The target was the bacterial YcgL domain-containing protein IHBHHGIJ_01484.

Target sequence: MKRICAVYRSSRTEGMYLYVDHQEDLSRVPEDLLKRFGQPQRSMTLVLNAERKLARADVNKVMAEIAEKGFYLQLPPQPESLNPRVVPEADY

Starting nanobody, numbered sequentially along the chain: EVQLVESGGGLVQPGRSLTLSCAASGFPVSTYLVGWYRQAPGKQRELVAAILADVITYDDSVKGRFTISRDNAKNSIYLQMNSLRPEDTALYYCAAVPLREPQYYWGQGTQVTVSS

Modelled complex:
């Protein structure tokens, strides 16, 4: 199954994105959310399917929420994980 | 001076319920992106639930069992956790993100342990 998705970047909050159906666009996004999101800035168009890997989201969840609610809200990235790739120099 | 203080964690048996609380100060919870994250041993911190405006997001693993809510008068955020499972065992963090400067602010965390 494939879905054509429009991706918007928040003009207000760095790292926050909205994924919507390309044809429905922003029509099913609540007004109060858009107010908080700020002026949406079109970032890209994606073709989503079950095999697509997204950097910060599960594609199946994104597709399901777009189908159900008309949008998927991607939150700003949290800080680097507790155990980053770099192992601390031991031996003090 | 954003501060978040979590409480309500503990040791419970599977199937039981807990309510986590997060008292916020230095900002109104109604205007920030606020939520709960958790970190299980050996895993990365992951989103549990978040609120922005009236939009609530849940991780699929907790949808239908956990409920996030916000009390603007007490400037607090809650996580009602029902039907707890051993895989819900984690350190639970309250988080807040200012919209103009999207830096995550974290509490100290409250431990939830679900075990027979």

Nothing was measured experimentally: all structures and binding effects are computational predictions.

The binder with T31E/Y104W was predicted to be a hit comparable to the starting design, which remained the running best. In CDR1, T31 had only grazed target R36, whereas E31 formed a salt bridge with it. In CDR3, W104 still lay against target P76, Q78 and P79, but lacked tyrosine's contact with P77 and its hydrogen bond to the P76 backbone. Binder L99 and P102 also lost contacts, so gains and losses may have cancelled.

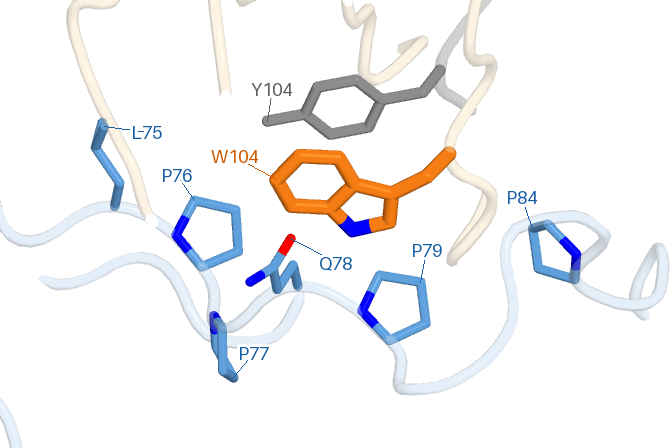
Y104W beside target L75 to P79 and P84, with the old side chain gray, the new one orange and target residues blue. Dashes in these pictures mark polar contacts in a single prediction; the text counts only contacts that most of the models share.

With L99S/Y104I in place, modelled engagement of the target was worse than by the running best. Binder L99 had rested on target R12 and R36, and Y104 on the target's P76 to P79 loop. The design could not be placed reliably. Smaller side chains may have covered both patches less well, but the two effects could not be separated.

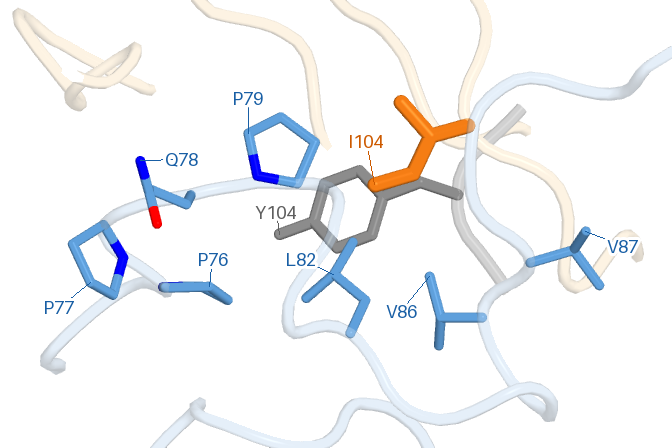
Y104I with target P76 to P79, L82, V86 and V87.

Predicted binding by the P102N variant trailed that of the running best. This CDR3 proline had nestled against target T13, E14 and P76. No dependable structure emerged, but asparagine is more polar and flexible, so it may have given up both packing and loop rigidity.

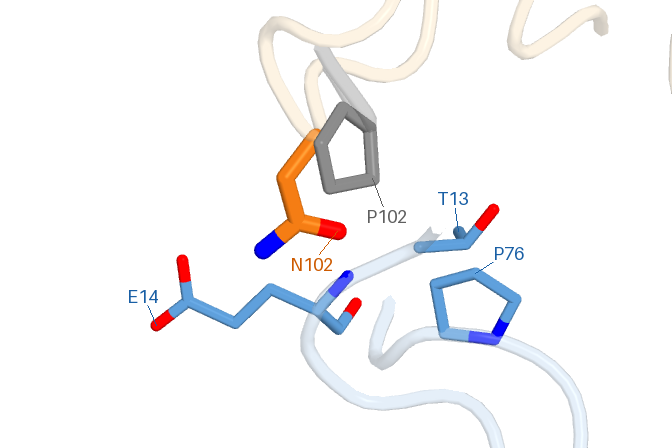
P102N, laid onto the earlier design's pose, with target T13, E14 and P76.

Given L52W, the binder was expected to bind the target worse. In CDR2, L52 had fitted among target M16, L33 and R36. The new arrangement was uncertain, though a plausible reading is that a site suited to leucine had too little room for an indole ring.

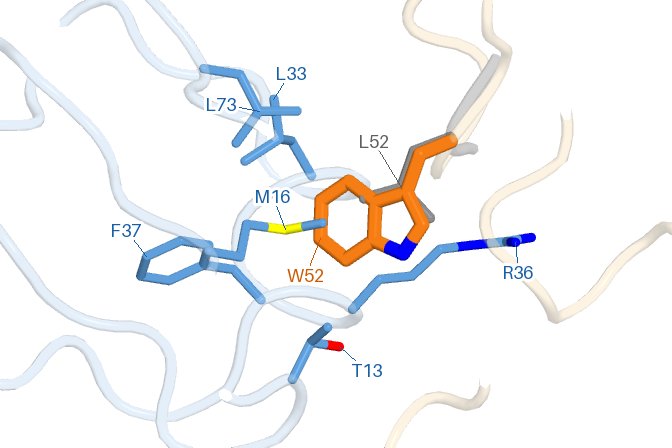
L52W among target T13, M16, L33, R36, F37 and L73.

The bottom line on Y104L was poorer predicted binding. Leucine has neither the flat ring that had lain along target P76 to P79 nor the hydroxyl to reach the P76 backbone. Its own contacts were unresolved, but the result suggested that hydrophobicity alone was not enough here.

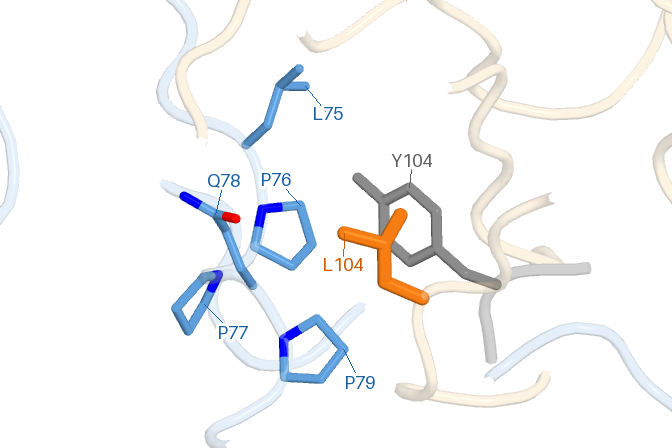
Y104L beside target L75 to P79.

Where T31Q was made, the binder's computed affinity was preserved, and the running best stayed unchanged. Glutamine, like threonine, only brushed target R36. Binder L99 lost its contacts with target T13 and R36, and binder P102 its contact with T13; the structure did not explain why this carried no evident cost.

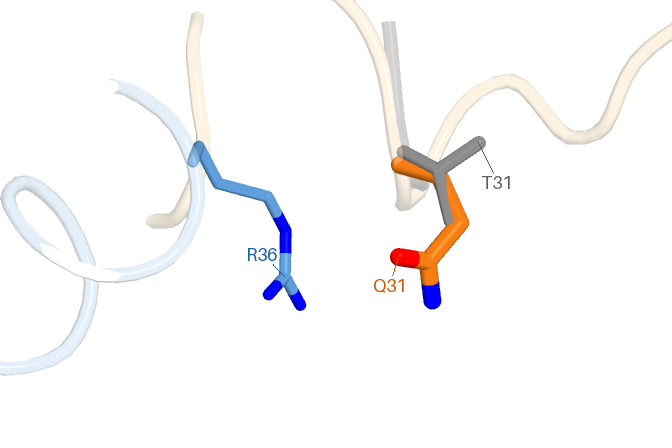
T31Q near target R36, with the old binder laid onto the new pose.

The binder with Y104N was a weaker predicted hit than the running best. Its placement was unreliable. Asparagine can form hydrogen bonds, but it was probably too short and too polar to replace tyrosine across the target's proline-rich P76 to P79 loop.

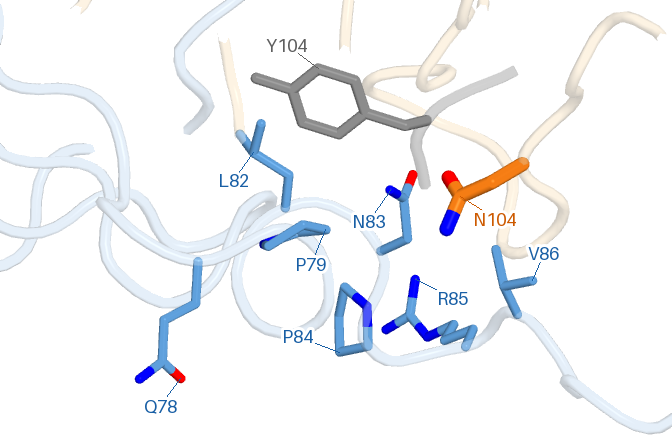
Y104N with target Q78, P79 and L82 to V86.

With R100D in place, the target was predicted to be engaged better than by the running best. In CDR3, R100 had held a positive charge near target R12. Aspartate instead packed against that arginine and formed a salt bridge with it. Turning repulsion into attraction apparently outweighed a lost contact between binder P102 and target P76. This design became the running best.

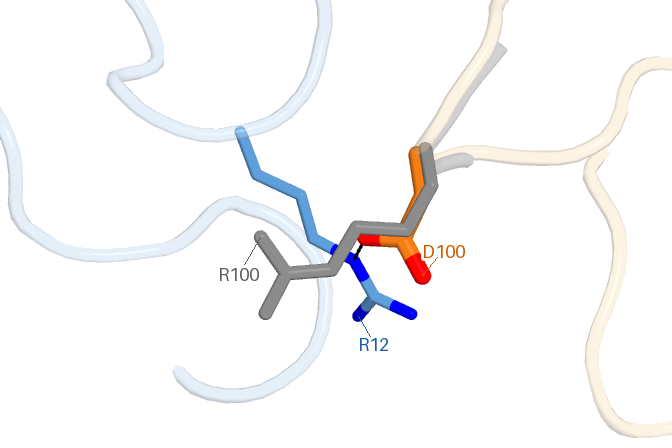
R100D beside target R12.

Computed binding by the A53G variant trailed far behind that of the running best. In CDR2, A53 had sat against target D32 and R36, both in a helix. With no trustworthy pose, the cause could only be inferred: glycine removes the methyl group available for packing and may also loosen the loop.

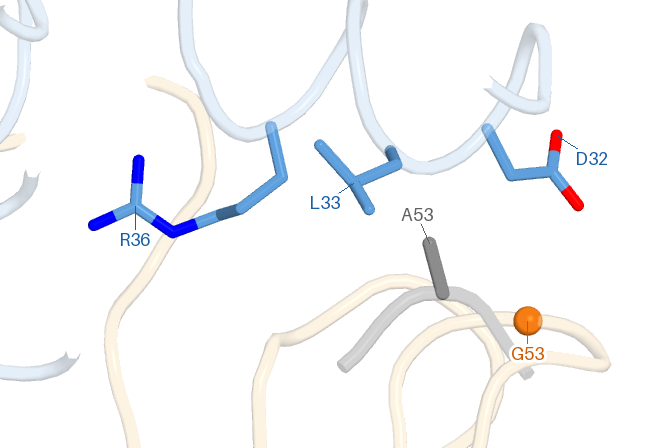
A53G with target D32, L33 and R36.

Once given D54S, the binder was expected to bind the target far better. The CDR2 aspartate had stood close to another negative charge, target D32. Serine hydrogen-bonded to D32 through both backbone and side chain, and binder V55 gained contact with target P30. A small neutral donor probably both relieved the repulsion and satisfied the carboxylate. D54S was carried forward alongside R100D.

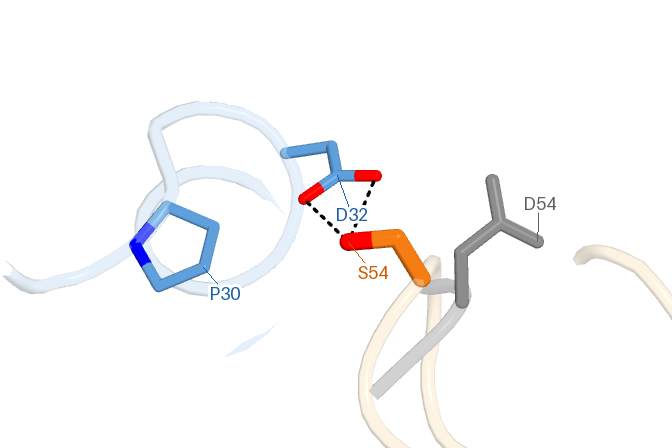
D54S beside target P30 and D32.

For Y32W/I56E, the bottom line was improved binding in the prediction. Position 32 in CDR1 made no lasting target contact as either residue. In CDR2, I56 had scarcely reached target K69, while E56 made a backbone hydrogen bond to it, and its negative charge may also have suited that lysine. Binder S30 lost its backbone hydrogen bond to target R36. Neither mutation was tried alone, so neither could take the credit, and both joined the running best.

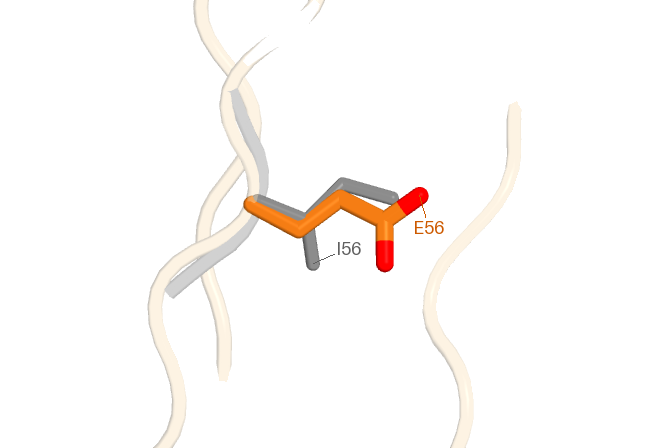
I56E, with no target residue close enough to be drawn.

Where A53Q was made, predicted affinity fell steeply. Glutamine extended alanine's contact with target D32 to L33 and R36 as well. However, binder D100 lost its packing and salt bridge with target R12, and binder P102 left target T13. The longer side chain may have shifted the binder at CDR3's expense. Since glycine had also fared badly, alanine seemed close to the size this site accepted.

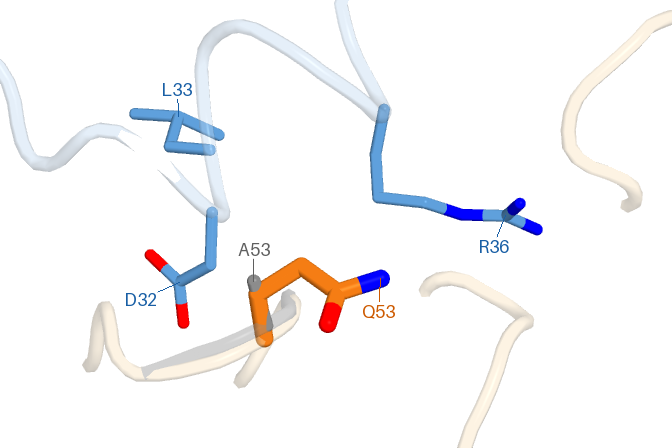
A53Q with target D32, L33 and R36.

The binder with D59N/L99K was modelled as a far weaker hit than the running best. Position 59 in CDR2 only skimmed target K61 before and after. K99 kept the backbone hydrogen bond to target T13, but traded leucine's packing on target R12 and R36 for a like charge beside R12. Binder V55, D100 and P102 also lost packing. The contacts pointed toward the lysine, although its effect was not isolated.

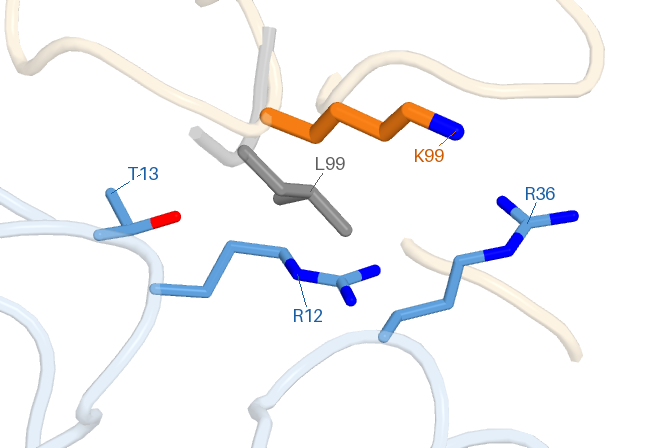
L99K among target R12, T13 and R36.

With D59E in place, the target was engaged about as well as by the running best, according to the prediction. Both acids made only glancing contact with target K61, so the extra length apparently offered nothing. The mutation was not kept.

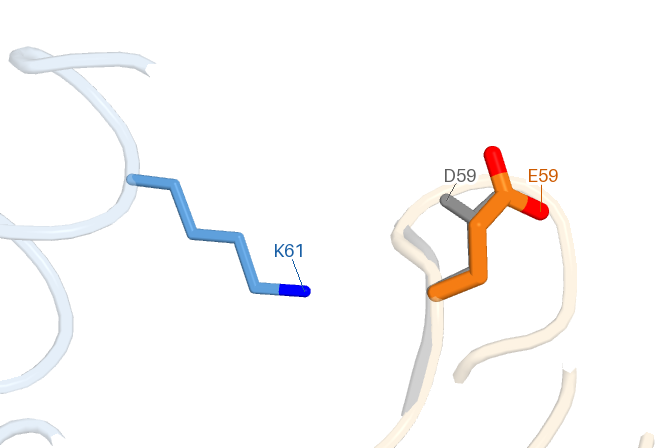
D59E near target K61.

Predicted binding by the L33N/Y58F variant fell far short of that of the running best. Binder L33 in CDR1 had lain against target L75 and P76, and Y58 in CDR2 had made a backbone hydrogen bond to target K61. Phenylalanine could in principle keep that bond, whereas asparagine would put a polar group on a nonpolar patch. L33N was thus the likelier cause, but without a reliable pose or single mutants this remained an inference.

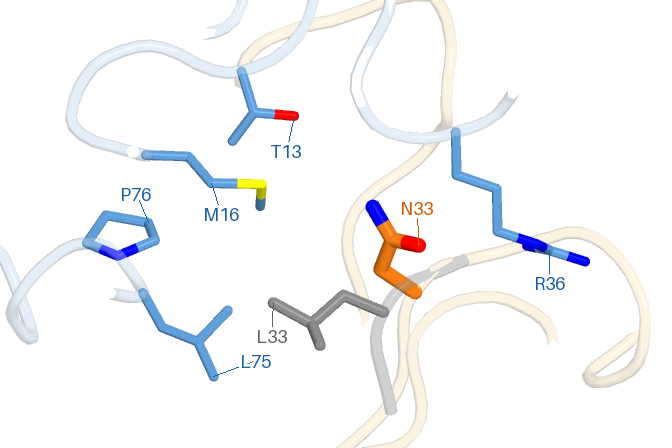
L33N with target T13, M16, R36, L75 and P76.

Given L99D, the binder was predicted to bind the target far worse. D99 kept the backbone hydrogen bond to target T13 and formed a salt bridge with target R12, but leucine's packing was gone. Binder D100 lost its own bridge and packing with R12, and binder P102 lost target T13. The adjacent aspartates may have competed for one arginine, so that the new bridge merely replaced an existing one.

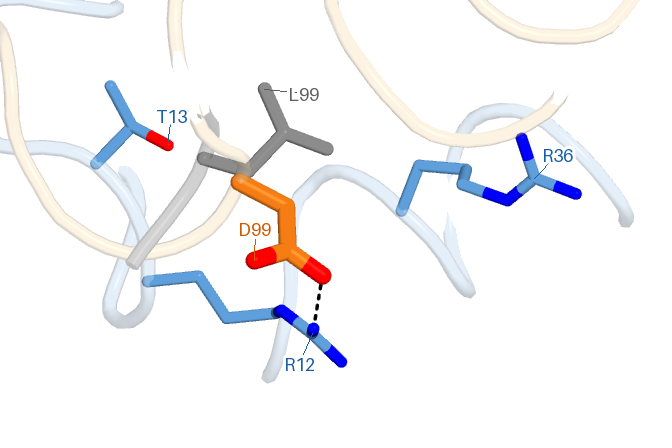
L99D among target R12, T13 and R36.

The bottom line on L99P was poorer computed binding. Proline retained the backbone hydrogen bond to target T13 and the contact with target R36. Neither it nor binder D100 packed against target R12 any longer, and binder P102 again lost target T13. Position 99 appeared to favor a nonpolar side chain long enough to reach both arginines.

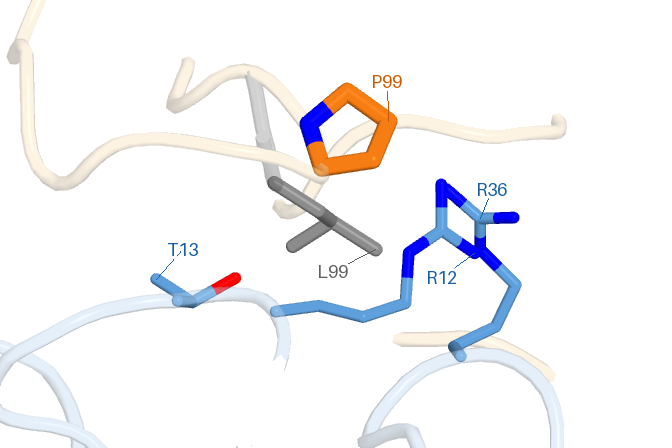
L99P among target R12, T13 and R36.

The best design overall carried Y32W/D54S/I56E/R100D. It was predicted to bind far better than the start, and its interface was modelled with confidence.

Final sequence: EVQLVESGGGLVQPGRSLTLSCAASGFPVSTWLVGWYRQAPGKQRELVAAILASVETYDDSVKGRFTISRDNAKNSIYLQMNSLRPEDTALYYCAAVPLDEPQYYWGQGTQVTVSS

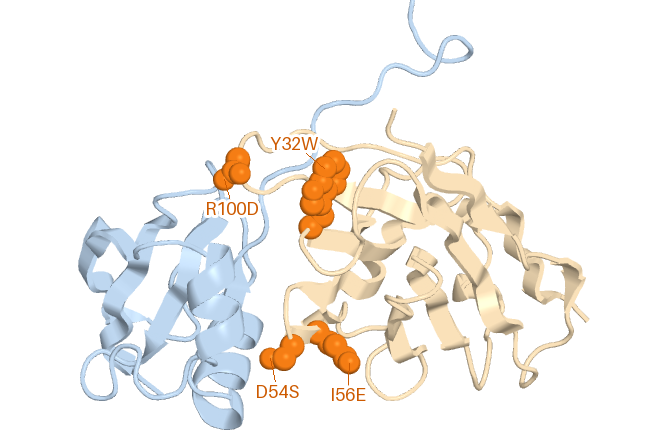
The final complex, with the target pale blue, the binder pale orange and side chains that differ from the start as orange spheres.

The predictions favored a binder that complemented the target's charges: an acid at position 100 facing target R12, and a small neutral hydrogen-bond donor at 54 facing target D32. Framework D60 and K63 added salt bridges to target K61 and E68, respectively. Binder W32 and E56 were favored as a pair.

They also favored closely fitted packing. In CDR2, this meant leucine at 52, alanine at 53 and valine at 55 around the target helix bearing D32, L33 and R36. In CDR3, it meant leucine at 99 across target R12 and R36, proline at 102 against target T13 and E14, and tyrosine at 104 along target P76 to P79. Binder L33 and framework Y37, R45, L47 and W106 completed the contacts around target L75 to Q78.

The changes to avoid, by these predictions, were like charges beside target R12 or D32, extra bulk at binder 52 or 53, glycine at 53, asparagine at 102, nonaromatic residues at 104, and new contacts gained at the expense of the salt bridge between binder D100 and target R12.